# A nanobody against a Paenibacillus carrier domain

The target is a carrier domain-containing protein from Paenibacillus, possibly shown here as just one of its domains. The site centres on a helix presenting hydrophobic Ile41, Val44, Leu47 and Val48 among the charged Arg45, Glu51 and Lys52. Lys22 and the stretch from Gln57 to Leu63 lie nearby.

Target sequence: MTNSTDQALFQTVREAVVTVMKRNVELNENTKLSDEGLDSITTVRLLVQLEKKLSIQFREEDLTLDNFVTISSIMAMLGKYGVTA

Starting nanobody: QVKLQQSGGGLVQPGGSLRLSCAASESFFSLNVFGWYRQAPGNQRELVATIFPNGTKIYADSVKGRFTISRDNAKNTVYLQMNNLEPGDTAVYYCNLIDLANLDSDEDYWGQGTQVTVSS

Predicted structure:
């Protein structure tokens, strides 16, 4: 995470994760989200939050749990959509 | 204000079929994400299927090819067609609605649940 665009996207994704987790947790880009309580219900809510915050529509091929292991993996998936923050 | 009315469910033999329905009490211009979840005794509630407003669908691996989620936006209703039922599908099934207009409200809209029992 080395530029202001990546930092802004990180904060946007982090805020979405905190919102669906409904608690203040310290998250970095490598935190395993399932260890912090992200499950199938909260993952669906996270997808929806990200679509709204970023004004995108996820393609079915990207809707896999592997893309939601960490904030870093979410950001990598979002790169396919041209999202910068 | 939103209420989800579930119908369907019951007892079936292995290999049988059931169709679950869930109607929301208020119309939301296709801005809803519907889902079906299930909970067996001693387990956490797990995703079965989700359908987005644009028709995009997510299925749990355990039900792919056997279950089909669909929606009728004019009736604000979601359906789950369950084919080739197995004893492992026995659970209480819940429908869920996420209102895209109120994502930050923390309100989750859940149906009351319906029992599906697969037993010979």
């Amino acid at each position: 995470m080395t530029n202001s665009t990546d930092q802004a996207l990180f904060q946007t994704v982090r805020e979405a994760v905190v919102t669906v987790m409904k608690r203040n947790v310290e998250l970095n880009e490598n935190t395993k989200l399932s260890d912090e309580g992200l499950d199938s219900i909260t993952t669906v809510r996270l997808l929806v939050q990200l679509e709204k915050k970023l004004s995108i529509q996820f393609r079915e091929e990207d809707l896999t749990l592997d893309n939601f292991v960490t904030i870093s993996s979410i950001m990598a998936m979002l790169g396919k959509y041209g999202v910068t923050a | 204000q939103v209420k989800l009315q579930q119908s369907g469910g019951g007892l079936v033999q292995p290999g049988g079929s059931l169709r679950l329905s869930c109607a929301a009490s208020e119309s939301f211009f296709s801005l809803n994400v519907f889902g079906w979840y299930r909970q067996a005794p001693g387990n956490q509630r797990e995703l079965v299927a989700t359908i987005f407003p644009n028709g995009t669908k997510i299925y749990a691996d355990s039900v792919k090819g056997r279950f089909t989620i669909s929606r009728d936006n004019a009736k604000n209703t979601v359906y789950l067609q369950m084919n080739n039922l197995e004893p492992g599908d026995t659970a209480v099934y819940y429908c869920n609605l996420i209102d895209l207009a109120n994502l930050d409200s923390d309100e989750d809209y859940w149906g009351q649940g319906t029992q599906v029992t697969v037993s010979s």

Numbering runs sequentially along each chain, without an antibody scheme. All structures and outcomes here are model predictions, untested by experiment.

Initially, the binder's framework covers target Ile41 and Val44, CDR2 reaches from Leu47 and Glu51 to Leu63, and CDR3 lies over Arg45 and Val48. Every mutation is in the binder and is made on the current lead, beginning with this design.

## The loops along the central helix

Trial 1. Is this binder improved by Ile98Arg and Leu103Phe in CDR3?

Result: It appears not; predicted binding worsens sharply. Ile98 rests against target Arg45 and Val48, and Leu103 against Val48, Gln49 and Lys52, but the variant cannot be placed reliably. Arginine might repel target Arg45, or phenylalanine might crowd the helix.

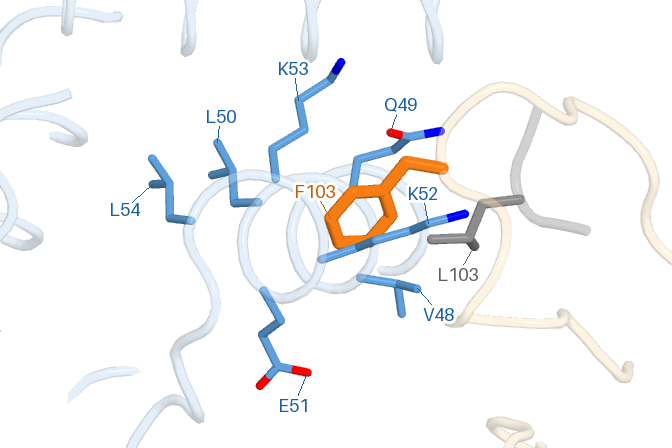
Leu103Phe, laid onto the earlier pose near target Val48, Gln49 and Lys52, with the old side chain gray, the new one orange and target residues blue. Here and below, any dashes link polar atoms that lie close in one sampled model; the text goes by what most predictions agree on, which may be fewer bonds.

Trial 2. Consider Thr50Asn in CDR2 and Asp104Ser in CDR3. Do they raise, lower or preserve binding?

Result: They are predicted to lower it. Thr50 only grazes target Val44, as Asp104 does Gln49, yet the variant has no dependable pose. Such light contacts do not explain the loss.

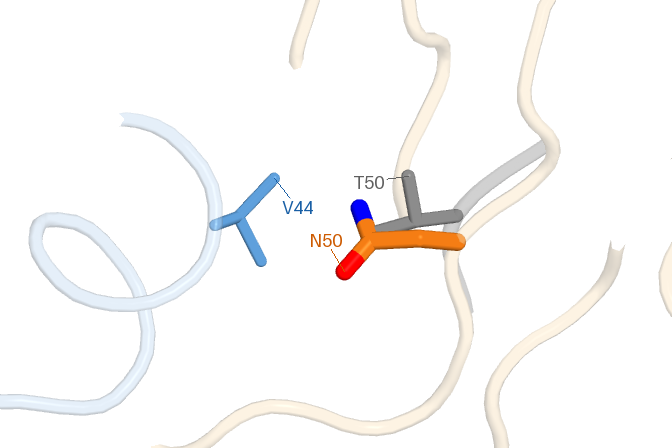
Thr50Asn beside target Val44.

Trial 3. Following Gly55Tyr in CDR2 and Ile98Met in CDR3, how does the binder compare with the current lead?

Result: It is expected to bind comparably. Gly55 brushes target Glu60, whereas tyrosine finds no lasting partner. Met98 keeps target Arg45 and trades Val48 for Val44, plausibly exchanging similar hydrophobic contacts. Binder Val33 leaves Val48, and Leu103 loses its backbone hydrogen bond to Gln49.

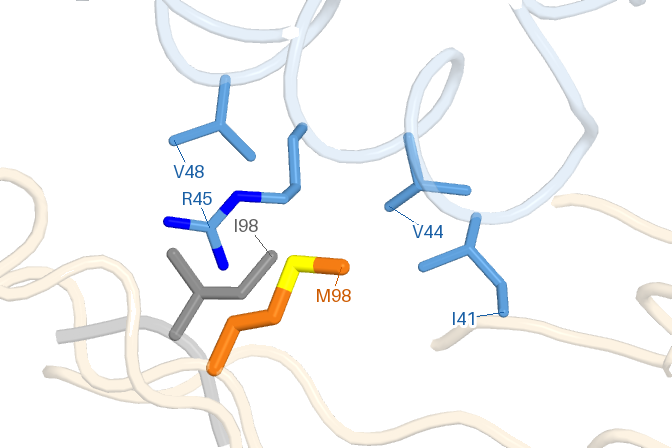
Ile98Met among target Val44, Arg45 and Val48.

Trial 4. Does Asp106Trp in CDR3 improve the binder?

Result: It appears not; predicted binding hardly changes. Aspartate lies against target Lys22, while tryptophan also covers Thr19 and adds a backbone hydrogen bond with Lys22. Binder Val33 and Ile98 lose contact with target Val48 and Arg45, respectively, perhaps offsetting these additions.

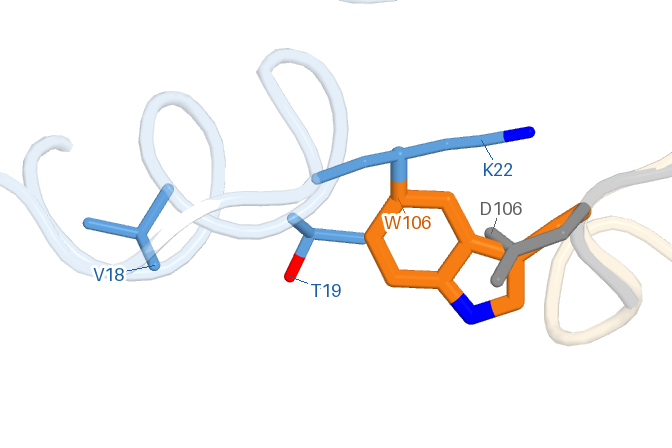
Asp106Trp near target Thr19 and Lys22.

## The Leu63 side and the CDR3 rim

Trial 5. Consider Ile58Leu in CDR2. Does it raise, lower or preserve binding?

Result: It raises predicted binding greatly, and this variant becomes the current lead. Both isomers contact target Leu63, but now binder Phe52 reaches it too, and binder Leu47 meets target Leu65. Leucine branches farther from the backbone, which may let these hydrophobic surfaces settle together.

The gain comes despite binder Asp61 approaching the like-charged target Asp66. Binder Val33 also leaves target Val48, and Lys57 and Leu103 lose backbone hydrogen bonds to target Glu60 and Gln49.

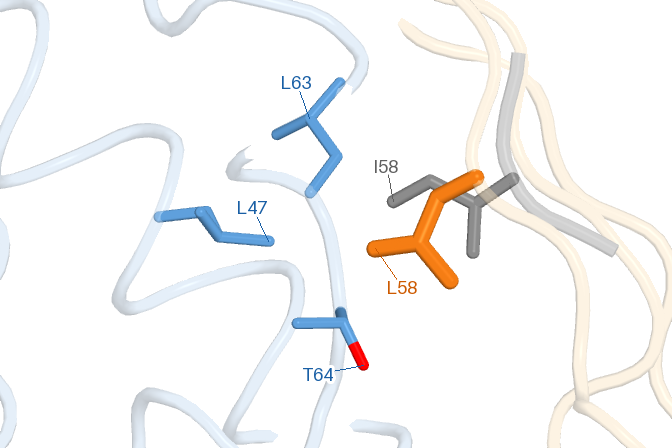
Ile58Leu near target Leu47, Leu63 and Thr64.

Trial 6. After Leu100Val in CDR3, how does the binder compare with the current lead?

Result: Modelled binding is comparable. Leucine sits against target Val48, while the shorter valine only skims Val48 and Lys52. Close packing here seems dispensable.

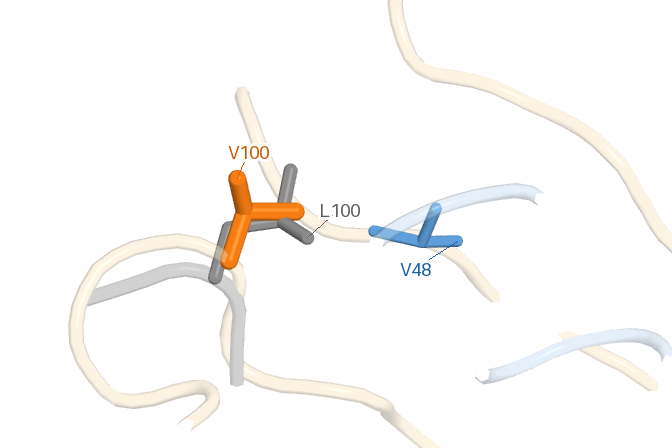
Leu100Val beside target Val48.

Trial 7. Is the binder improved by Thr56Arg in CDR2 and Asp106His in CDR3?

Result: It appears so; predicted binding strengthens, and both mutations enter the current lead. Thr56 only brushes target Phe58, Glu60 and Leu63. The long, positive arginine forms a salt bridge with Glu51, lies along Gln57 and Leu63, and hydrogen-bonds to the Phe58 backbone. Binder Lys57 regains its backbone bond to Glu60.

Meanwhile, histidine gives up the salt bridge that Asp106 makes with target Lys22 in the preceding lead, and merely grazes Lys22 and Arg45. This trial alone cannot apportion credit.

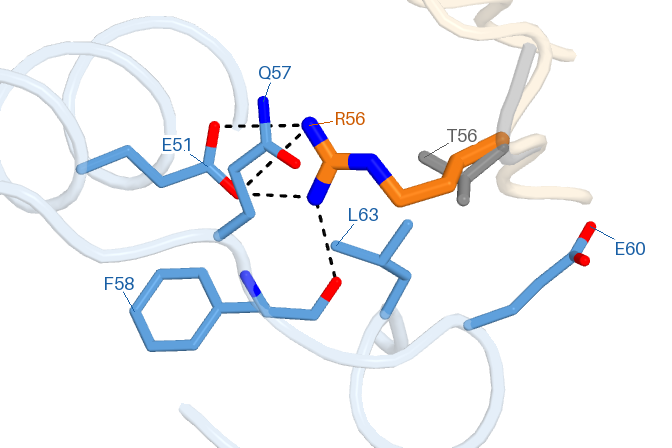
Thr56Arg among target Glu51, Gln57, Phe58 and Leu63.

Trial 8. Consider Ser30Arg in CDR1 and Arg56Thr in CDR2. Do they raise, lower or preserve binding?

Result: The prediction is that they lower it. Neither residue at position 30 engages the target consistently. Thr56 loses arginine's bonds to target Glu51 and Phe58, and binder Lys57 releases Glu60, making position 56 the likelier cause.

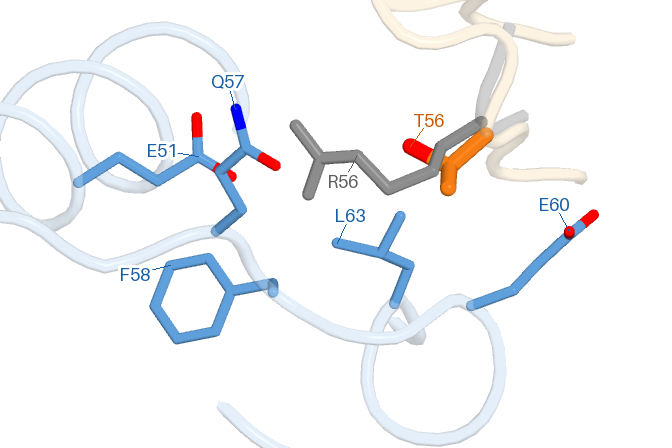
Arg56Thr near target Glu51, Gln57 and Phe58.

Trial 9. With Arg56Thr alone, how does the binder compare with the current lead?

Result: It is predicted to bind worse. The same bonds disappear with binder Ser30 untouched. This isolates the value of Arg56, probably because threonine has neither the reach nor the charge to pair with target Glu51.

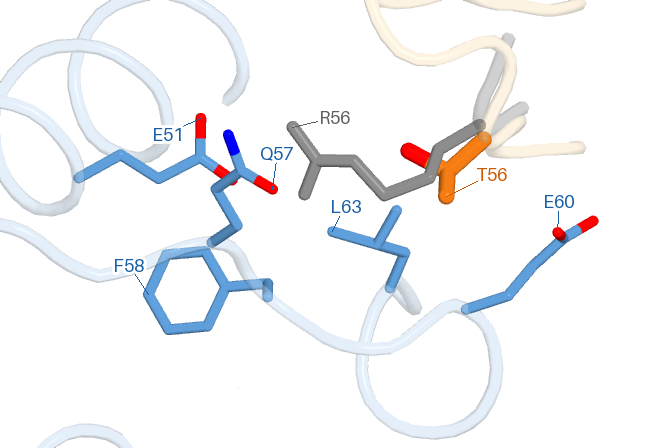
Arg56Thr alone, near target Glu51, Phe58 and Leu63.

Trial 10. Do Ile98Leu and His106Asp in CDR3 improve the binder?

Result: Apparently not; computed binding stays about level. Leucine contacts target Arg45 as isoleucine does. Asp106 restores the salt bridge to target Lys22, and binder Ser105 gains a backbone hydrogen bond with Arg45, with no clear net benefit.

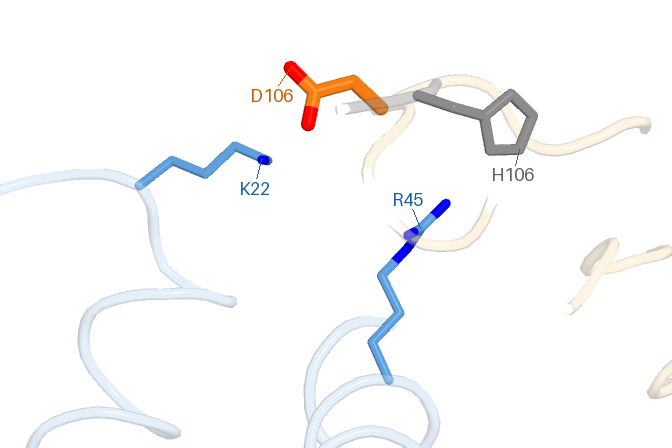
His106Asp near target Lys22 and Arg45.

## The CDR2 patch and its neighbours across the helix

Trial 11. Consider Leu58Tyr in CDR2 and Leu103Met in CDR3. Do they raise, lower or preserve binding?

Result: They lower predicted binding severely. Tyr58 keeps target Leu63 and adds Thr64. Met103 keeps target Val48 but loses leucine's Lys52 contact and backbone hydrogen bond with Arg45.

Binder Arg56 and Ile98 pick up target Glu60 and Val44, but binder Leu47 loses Ser40, Val44 and Leu65. The bulky tyrosine may lever the framework away, although either mutation could be responsible.

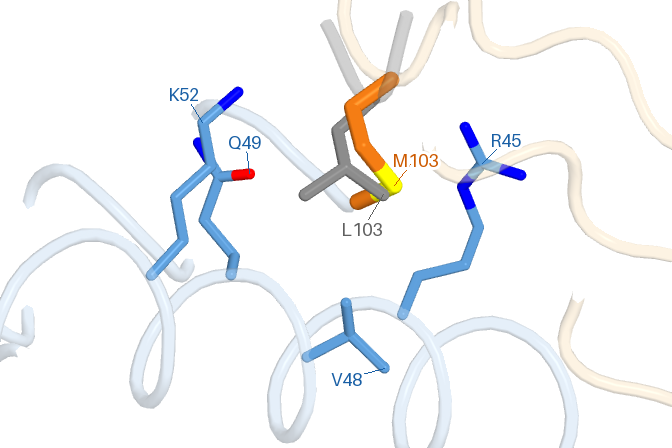
Leu103Met near target Arg45, Val48 and Lys52.

Trial 12. Following His106Asp alone, how does the binder compare with the current lead?

Result: Expected binding is similar. A salt bridge to target Lys22 replaces histidine's faint contacts, but may be worth little if water competes for both charges. This further supports Arg56 as the source of the gain in trial 7.

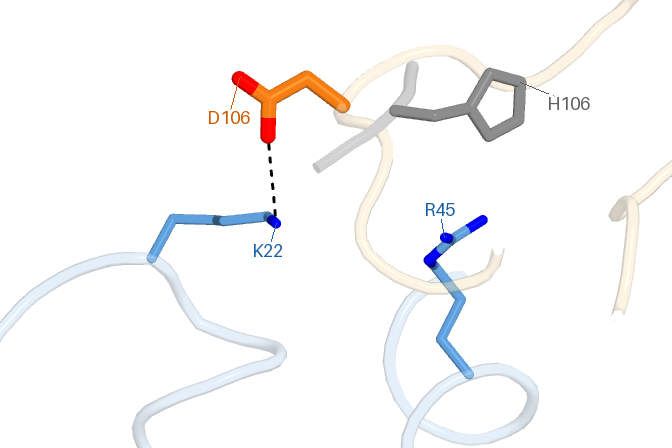
His106Asp alone, beside target Lys22 and Arg45.

Trial 13. Is the binder improved by Leu58Ile?

Result: It appears not; modelled binding worsens. Isoleucine still meets target Leu63, but binder Leu47 loses target Leu65. Binder Asp61 moves away from target Asp66, yet that relief seems not to compensate. As in trial 5, side-chain shape appears to govern the neighbouring packing.

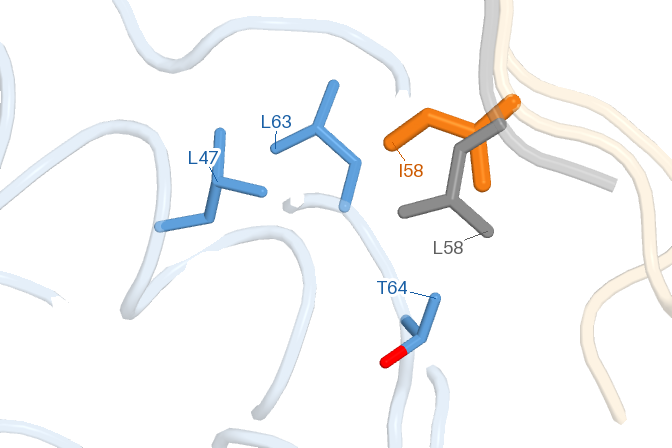
Leu58Ile near target Leu47, Leu63 and Thr64.

Trial 14. Consider Leu58Pro in CDR2 and Asp104Ile in CDR3. Do they raise, lower or preserve binding?

Result: They are predicted to lower it drastically. In the current lead, Leu58 contacts target Leu63 and Asp104 hydrogen-bonds to Gln49; the variant's placement is too uncertain to read contacts from. Proline may distort the backbone, and isoleucine's side chain cannot hydrogen-bond, but their effects are not separated.

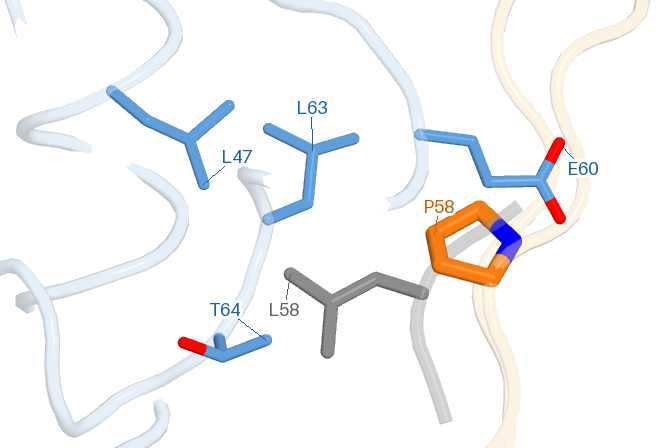
Leu58Pro near target Leu47, Glu60 and Leu63.

Trial 15. After Arg56Trp, how does the binder compare with the current lead?

Result: It is expected to bind far worse. Tryptophan spreads across target Phe58, Arg59, Glu60 and Leu63, but forfeits the Glu51 salt bridge and the Phe58 backbone bond. Broad contact seems a poor substitute for well-placed polar bonds.

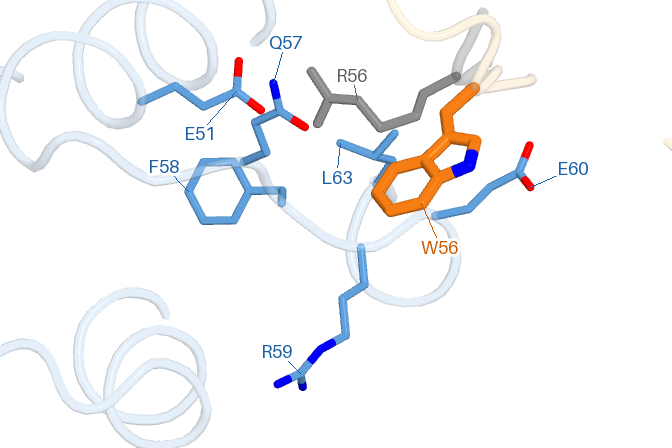
Arg56Trp near target Glu51, Phe58, Arg59, Glu60 and Leu63.

Trial 16. Do Thr50Pro and Phe52Trp in CDR2 improve the binder?

Result: It appears not; predicted binding is essentially unchanged. Pro50 sits more firmly against target Val44 than threonine does. Trp52 keeps phenylalanine's contacts with target Leu47 and Leu63, adds Val48 and hydrogen-bonds to Glu51. Binder Leu58 and Asp108 gain packing against target Thr64 and Arg45, and Asp61 withdraws from Asp66. However, binder Leu47 loses target Leu65 and Asn54 loses its bond to Gln57, so the changes may cancel.

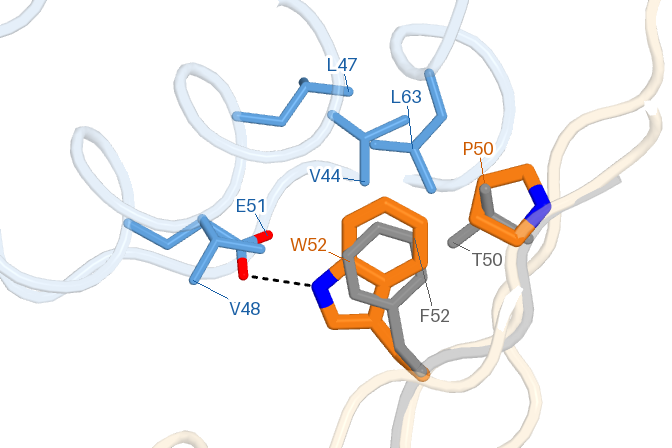
Thr50Pro and Phe52Trp among target Val44, Leu47, Val48, Glu51 and Leu63.

## What this target wants from a binder

The best design overall comes from trial 7 and carries Thr56Arg, Ile58Leu and Asp106His. It is predicted to bind far better than the starting nanobody, with a confidently modelled interface.

Final sequence: QVKLQQSGGGLVQPGGSLRLSCAASESFFSLNVFGWYRQAPGNQRELVATIFPNGRKLYADSVKGRFTISRDNAKNTVYLQMNNLEPGDTAVYYCNLIDLANLDSHEDYWGQGTQVTVSS

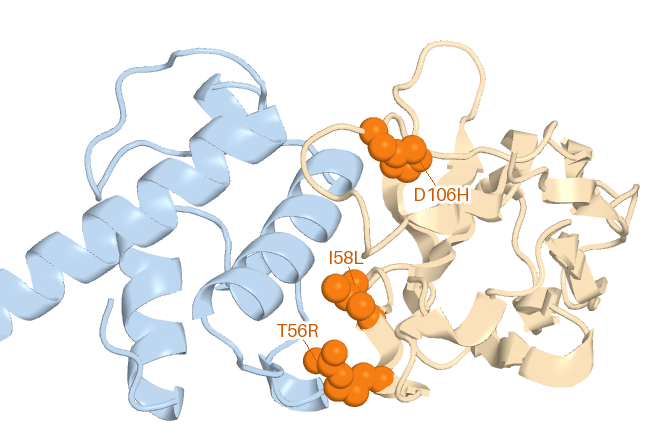
The final complex, with the target pale blue, the binder pale orange and side chains that differ from the start as orange spheres.

The predictions favor leucine at binder position 58, against target Leu63, with binder Phe52 and Leu47 completing a hydrophobic patch over target Leu47, Leu63 and Leu65. At binder position 56 they favor arginine, long and positive enough to reach both target Glu51 and the Phe58 backbone.

The modelled interface also rests on binder Tyr37, Arg45 and Trp110 around target Ile41, and on Asp108 pairing with target Arg45, though none of these is varied. Binder Leu103 and Asp104 are prudent to keep, since every paired change involving either fares worse.

Binder position 106 accepts aspartate, histidine or tryptophan, position 100 accepts valine, and position 98 tolerates other flexible or branched hydrophobic residues in the pairs tried. The predictions argue against threonine or tryptophan at 56 and isoleucine at 58. Tyrosine or proline at 58 and arginine at 98 are suspect, but appear only alongside other mutations. Throughout, added contacts alone do not ensure better predicted binding; shape and charge at positions 56 and 58 bring the clearest gains.